Side chains at the interface of a minibinder and a WXG100 protein

The target is a WXG100 family type VII secretion target from Actinoallomurus, or possibly one domain of it: MADTGGGGQARGDTEFMVALQALLNAIATVQRERDNISKTLEQIETKMSHLAFYWKGPAYDSFDPIETWYTSATFDLMGLLDEIIARMQKVYDNYHRAESVNAANVTPA

The starting design is an 87-residue minibinder: DDNELSLAGLKLVARFLAERAARRTGVDAARDRVRLAEVRGLIALAEAFIDPRVGPPELIATQQEAYRQHKIRERELERERERERER

In silico complex, binder last:
Amino acid sequence: MADTGGGGQARGDTEFMVALQALLNAIATVQRERDNISKTLEQIETKMSHLAFYWKGPAYDSFDPIETWYTSATFDLMGLLDEIIARMQKVYDNYHRAESVNAANVTPA
Amino acid sequence: DDNELSLAGLKLVARFLAERAARRTGVDAARDRVRLAEVRGLIALAEAFIDPRVGPPELIATQQEAYRQHKIRERELERERERERER
């Protein structure tokens, strides 16, 4: 069928596919940054354990605020990053499903 | 390695949280501010550990300040949760 180019809606499909690819690239970028952040946090944790040697005060052992703070902060950050990635993936899935339905409707059977 | 790409990611998260907290109210905004204080603390530690001129006293002070800010925001979140339970 001659629905390609005559009506002039092919540019809209191309722009949609570019936006969808950009979303995929953004998801991959955020996943990569998540991995880099995780590695940085491991390096910080190692350096913090060496600081315990220099922080030799009285026996403040049972409630080390540094360990509690770092564990909580790390957990919250990784959870936030996972939440962001999951939301971006849901947006991608919704657009991809909508495109599949539209493609089936315009394709001559 | 300790690369600046990891710091850039942390700073983008901090900006996202600051902007989202400014658009929210109540418990949601208070929760975002707790997360923001945590991310800012991690950024400050990462910057301090990268700089070879920063020694143990400055690193300990950075940790103490991050913990202090975290406690402040946690108490704000608790107060917002109490306010919601009473209504």
């Amino acid at each position: 069928m001659a629905d390609t180019g005559g009506g002039g809606q092919a540019r809209g499909d191309t722009e949609f596919m570019v936006a969808l690819q950009a979303l995929l690239n953004a998801i991959a970028t955020v996943q990569r940054e998540r991995d880099n952040i995780s590695k940085t946090l491991e390096q910080i944790e190692t350096k913090m354990s060496h600081l315990a040697f220099y922080w030799k005060g009285p026996a403040y052992d049972s409630f080390d605020p540094i360990e509690t703070w770092y564990t909580s902060a790390t957990f919250d950050l990784m959870g936030l990053l996972d939440e962001i990635i999951a939301r971006m993936q849901k947006v991608y899935d919704n657009y991809h499903r909508a495109e599949s339905v539209n493609a089936a409707n315009v394709t001559p059977a | 390695d300790d690369n600046e790409l990891s710091l850039a990611g942390l700073k983008l998260v901090a900006r996202f949280l600051a902007e989202r907290a400014a658009r929210r109210t109540g418990v949601d905004a208070a929760r975002d501010r707790v997360r923001l204080a945590e991310v800012r603390g991690l950024i400050a530690l990462a910057e301090a550990f990268i700089d070879p001129r920063v020694g143990p006293p400055e690193l300990i002070a950075t940790q103490q300040e991050a913990y202090r800010q975290h406690k402040i925001r946690e108490r704000e979140l608790e107060r917002e949760r109490e306010r919601e339970r009473e209504r």

The site is a helical surface where the target's aliphatic and aromatic side chains, including Ile37, Met48, Leu51, Trp55, Trp69 and Leu80, lie alongside polar ones such as Thr40, Gln43, Lys47 and Asp76. The binder meets it with three helices. However believable they seem, all the structures and binding effects here are computed, not measured. Each variant is built on and compared with the current lead, initially the starting design.

What does Leu45Lys do in the binder's second helix? Predicted affinity falls. The leucine rests against the target's Trp69, whereas the lysine variant has no reliable modelled position. Burying a charge at this nonpolar contact is probably costly.

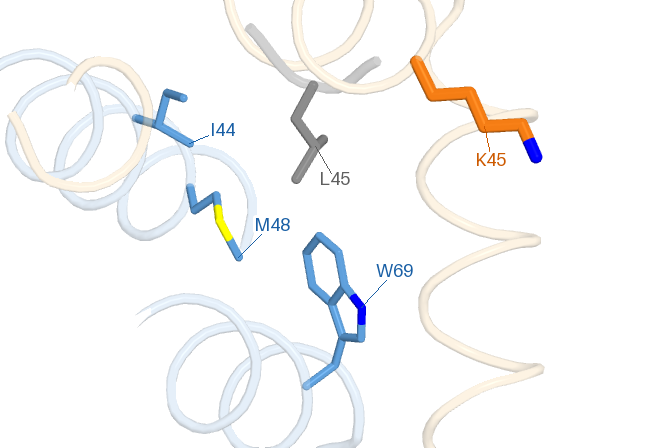
Leu45Lys overlaid on the earlier pose, with the old side chain gray, the new one orange, and target Ile44, Met48 and Trp69 blue. Here and below, any dashes link polar atoms that lie close in one sampled model; the text follows the consensus of the predictions, so the two can differ.

How does Gln63Arg fare in the third helix? It is predicted to be harmful. Glutamine lies against target Ile66; with arginine, the binder's placement is uncertain. A longer, charged side chain may fit poorly beside that hydrocarbon surface.

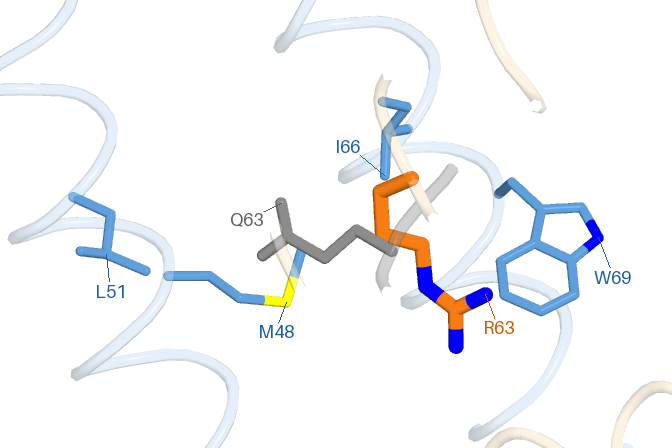
Gln63Arg with target Met48, Leu51, Ile66 and Trp69.

What if the first and second helices change together, in Ser6Pro/Leu42Glu? The result is a predicted loss. Binder Ser6 hydrogen-bonds to target Thr40 and the Asn36 backbone, while binder Leu42 nestles among target Leu41, Tyr70, Ala73 and Leu77. No trustworthy complex emerges. Proline could distort its helix and glutamate could resist burial, but the pair cannot separate these effects.

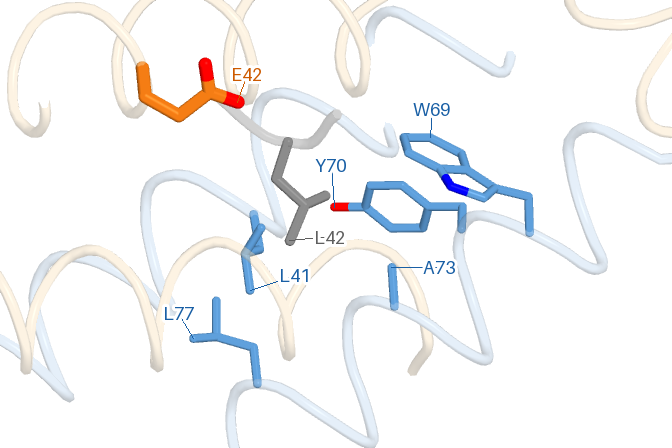
Leu42Glu on the earlier pose, with target Leu41, Tyr70, Ala73 and Leu77.

And a positive charge, with Leu42Arg? This variant is less likely to bind, by the model. Its contacts are unresolved, but the largely nonpolar pocket around the leucine would offer arginine little in return for shedding water.

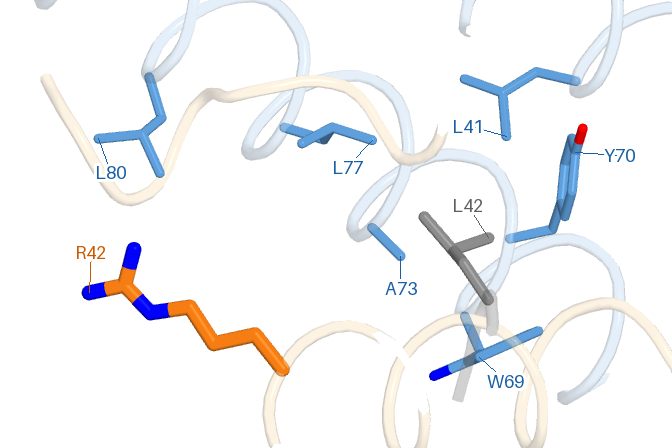
Leu42Arg superimposed on the earlier pose, near target Leu41, Tyr70, Leu77 and Leu80.

What does Leu42Glu do alone? It is predicted to destabilize the complex. Leucine's packing gives way to an uncertain arrangement even without the proline. Since either charge is unfavorable, the pocket appears to need a nonpolar occupant.

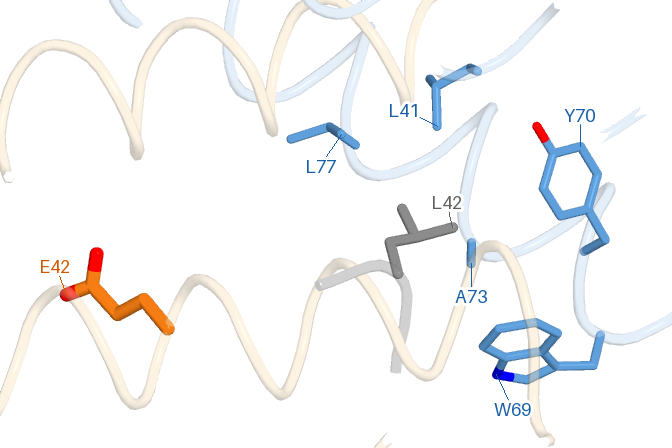
Leu42Glu set onto the earlier pose, amid target Leu41, Trp69, Tyr70, Ala73 and Leu77.

What comes of Pro56Leu/Ala66Met, both in the third helix? Predicted affinity drops. The proline touches target Leu51 and the alanine target Trp69, but their replacements cannot be placed with confidence. Both are hydrophobic, so size or shape may be the trouble at either position.

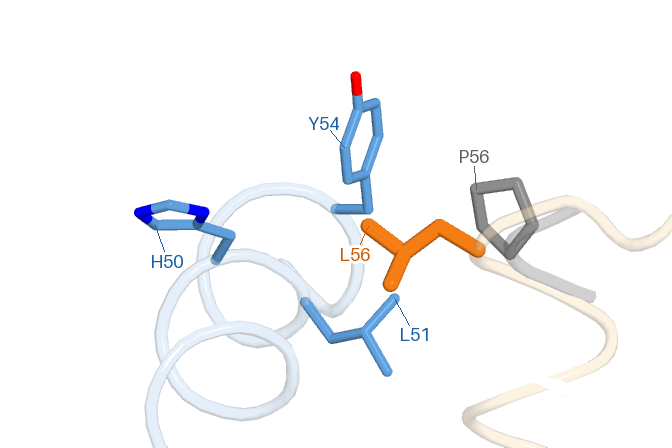
Pro56Leu on the earlier pose, beside target His50, Leu51 and Tyr54.

How about Asp2Tyr, in the binder's opening loop? The model predicts a loss. Aspartate hydrogen-bonds to target Gln43, and the tyrosine variant finds no settled position. The bulky ring may be unable to reproduce that short polar link.

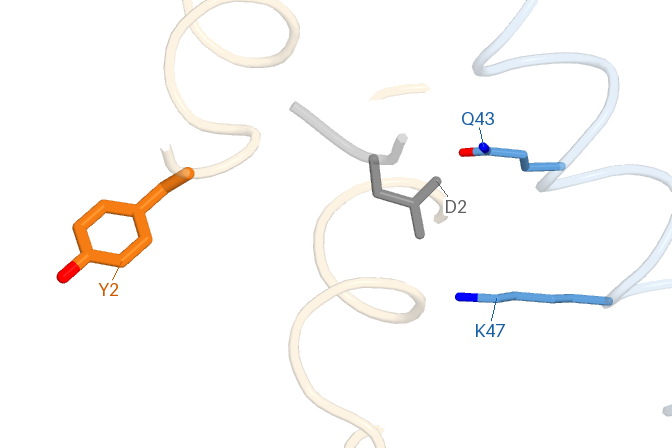
Asp2Tyr overlaid on the earlier pose, with target Gln43 and Lys47.

What happens with Gly41Asp in the second helix? Binding becomes less likely, by the model. Glycine only grazes target Trp69, and aspartate's contacts are unclear. It may push a charge into a narrow gap beside the ring.

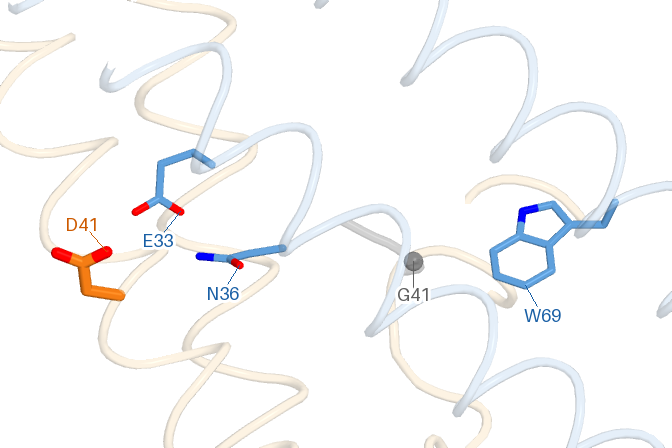
Gly41Asp on the earlier pose, with target Glu33, Asn36 and Trp69.

Which way does Asp1His/Phe49Trp go? The pair is predicted to be harmful. Binder Asp1, in the loop, has no lasting target contact, while Phe49, in the second helix, lies against target Ile44, Lys47 and Met48. The new complex is poorly defined. Crowding by tryptophan is plausible, though the histidine cannot be excluded.

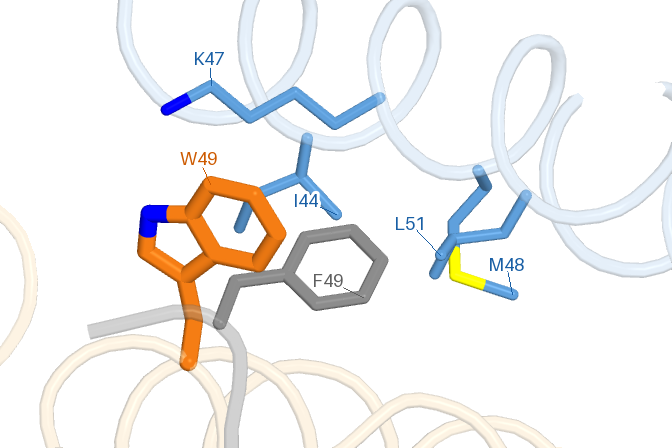
Phe49Trp among target Ile44, Lys47, Met48 and Leu51.

What is the effect of Ser6Gln? Predicted affinity declines. Serine fits closely against target Thr40 and bonds to it and Asn36; glutamine yields no dependable arrangement. It can also form hydrogen bonds, so its extra length is the likelier problem.

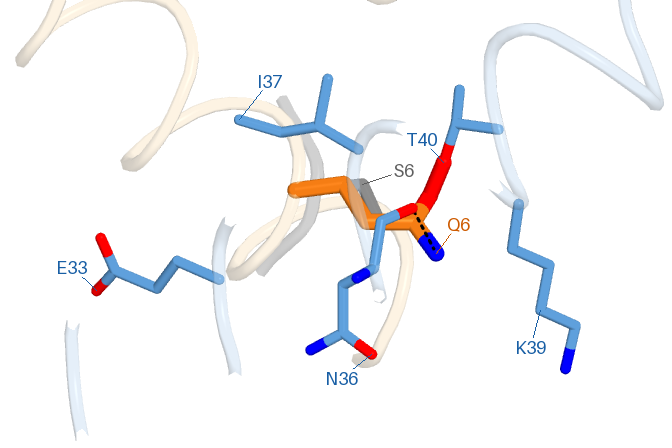
Ser6Gln with target Asn36, Ile37 and Thr40.

Suppose one leucine grows and another shrinks, as in Leu17Trp/Leu42Val? This is predicted to destabilize the complex. In the first helix, Leu17 meets target Leu80, while binder Leu42 fills its pocket. The variant's placement is doubtful: tryptophan might crowd the first contact, valine might underfill the second, or both.

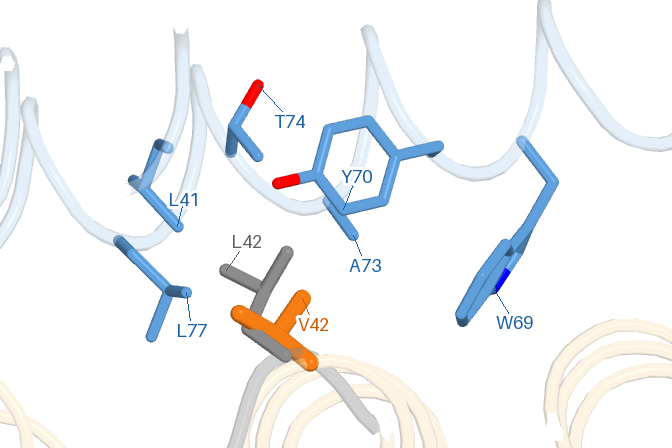
Leu42Val surrounded by target Leu41, Tyr70, Ala73 and Leu77.

Where does Asp2Gly/Ile60His leave the binder? It is less likely to bind, by the model. Glycine removes the side chain that bonds to target Gln43, and histidine puts a more polar group where the third helix meets target Trp55. Either could matter, and no clear new contacts emerge.

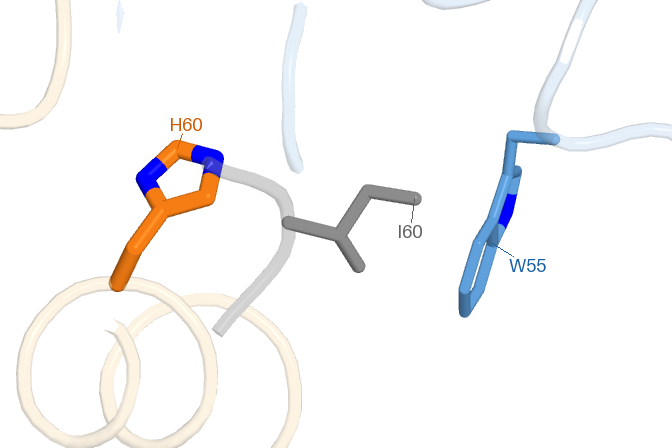
Ile60His superimposed on the earlier pose, beside target Trp55.

What follows from Arg35Leu in the second helix? Predicted affinity rises, and this variant becomes the current lead. Arginine only brushes target Leu80, whereas leucine packs against target Asp76. A compact nonpolar side chain may settle more readily on this stretch of helix. Elsewhere, binder Ser6 trades its earlier bond and packing with target Thr40 for a backbone hydrogen bond, and binder Leu42 loses touch with target Leu77.

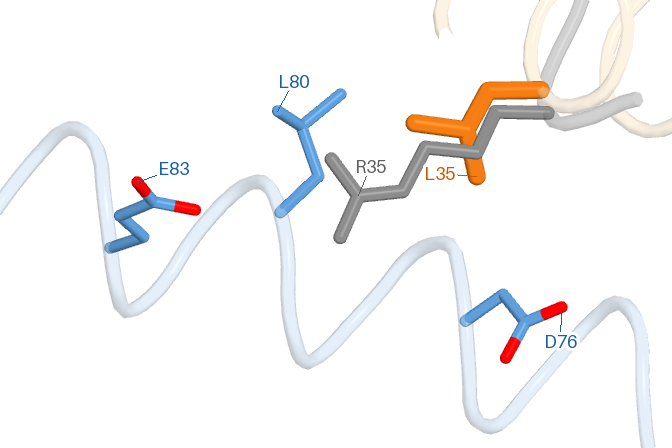
Arg35Leu with target Asp76, Leu80 and Glu83.

With Leu35 carried forward, what does Gly41Tyr do? It brings a predicted loss. Glycine's glancing contact with target Trp69 gives way to an ill-defined complex. As aspartate is also unfavorable here, there may simply be little room for a side chain.

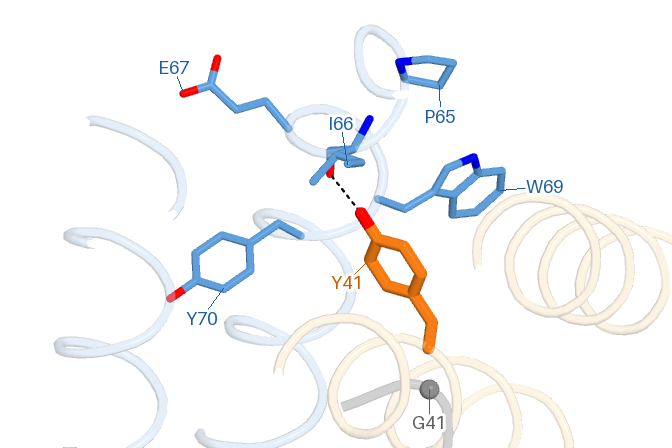
Gly41Tyr near target Pro65, Ile66, Trp69 and Tyr70.

How does the current lead respond to Pro56Arg? Predicted affinity falls sharply. In this lead the proline rests on target Trp55, and the arginine variant cannot be positioned reliably. A compact, rigid ring may suit this spot, consistent with the earlier pair containing leucine here.

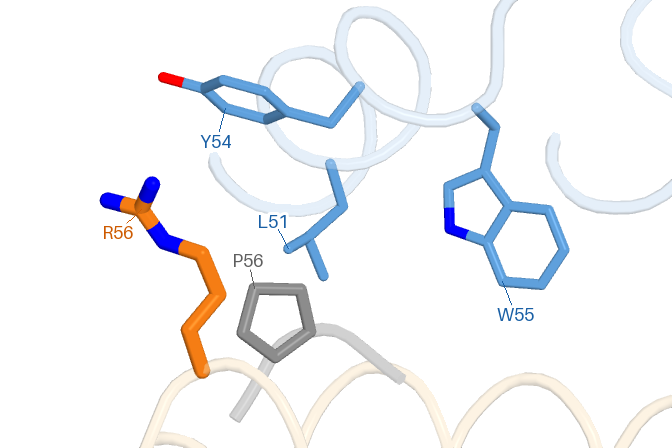
Pro56Arg beside target Leu51, Tyr54 and Trp55.

What about Phe49Asp/Pro57Phe? The predicted loss is large. Binder Phe49 spans target Ile44, Lys47, Met48 and Leu51, while Pro57, in the binder's third helix, scarcely reaches target Trp55. No convincing complex remains. Exchanging a broad ring for a small charge is the natural suspect, but neither mutation is tested alone.

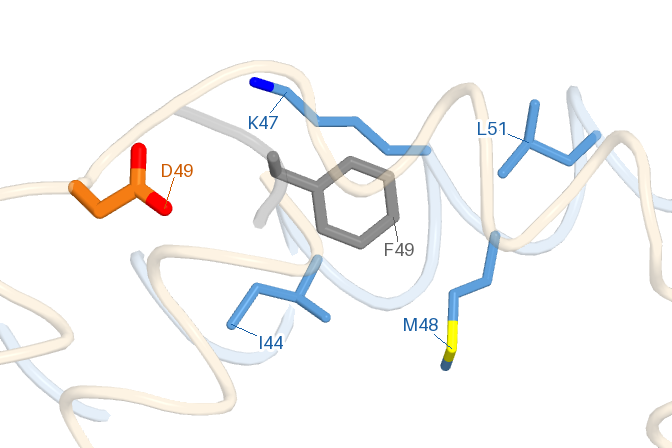
Phe49Asp on the earlier pose, with target Ile44, Lys47, Met48 and Leu51.

What does a small, neutral side chain do in Leu45Ser? It is predicted to be very harmful. Serine probably cannot cover target Trp69 as leucine does, and the binder's position becomes uncertain. Together with the lysine result, this suggests that the position needs nonpolar bulk, beyond merely lacking charge.

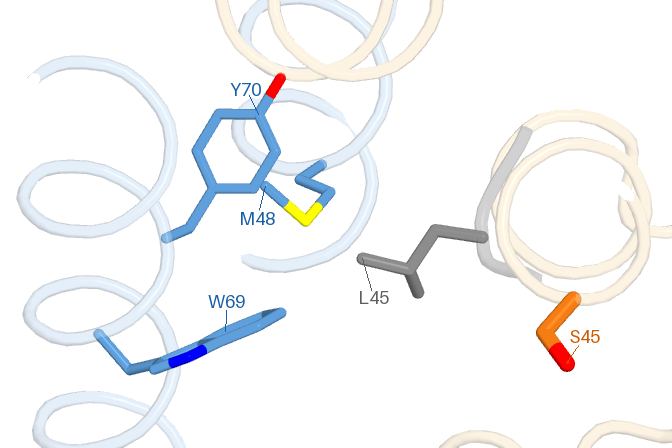
Leu45Ser overlaid on the earlier pose, with target Met48, Trp69 and Tyr70.

How does Ser6Gly/Leu59Phe turn out? It gives a large predicted gain and becomes the current lead. In the third helix, leucine touches only target Leu51, while phenylalanine also reaches Lys47 and Met48. Glycine gives up the bond to target Thr40 and merely skims that surface, but binder Asn3 now hydrogen-bonds to target Thr40 and Gln43, and binder Leu5 meets target Asn36. Meanwhile, binder Phe49 releases target Met48 and Leu51, and binder Gln64 leaves target Ile66. Broader aromatic packing, a reseated first helix, or both could explain the gain.

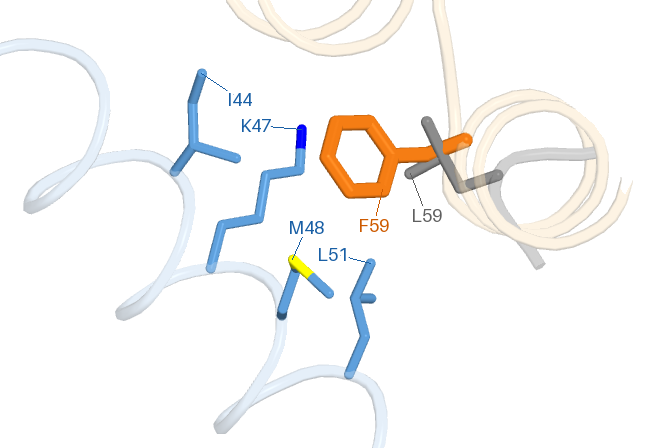
Leu59Phe with target Ile44, Lys47, Met48 and Leu51.

The best design overall carries Ser6Gly/Arg35Leu/Leu59Phe. Its modelled interface is confident, and it is predicted to be far more likely to bind than the start: DDNELGLAGLKLVARFLAERAARRTGVDAARDRVLLAEVRGLIALAEAFIDPRVGPPEFIATQQEAYRQHKIRERELERERERERER

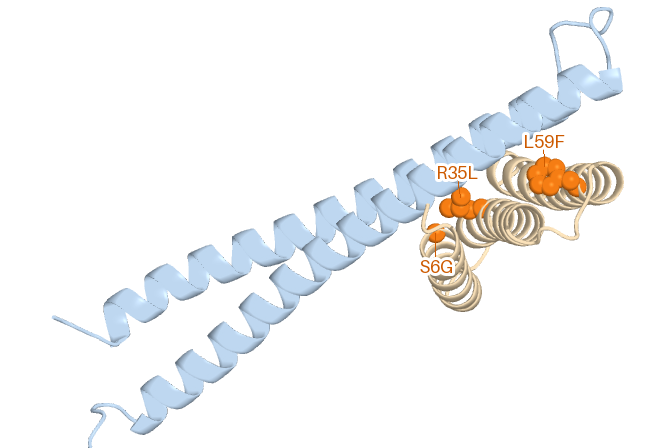
The final complex, with the target pale blue, the binder pale orange, and side chains that differ from the start as orange spheres.

So what does this target want from a binder? The predictions favor a nonpolar core, with binder Leu42 against target Leu41, Tyr70 and Ala73, binder Leu45 on target Trp69, and binder Leu35 beside target Asp76 and Leu80. They favor a compact proline at binder position 56, near target Leu51 and Trp55. Phenylalanines at binder positions 49 and 59 cover the patch around target Lys47, while binder Leu17 and Ile60 meet target Leu80 and Trp55, though the evidence for these four comes from paired mutations.

At the edge, the predictions favor keeping binder Asp2, with a short polar side chain such as Asn3 bonding to target Thr40 and Gln43, and they favor small residues at binder positions 6 and 41. They disfavor charge at 42 or 45, arginine at 56 or 63, and a small polar residue where leucine covers the target's Trp69.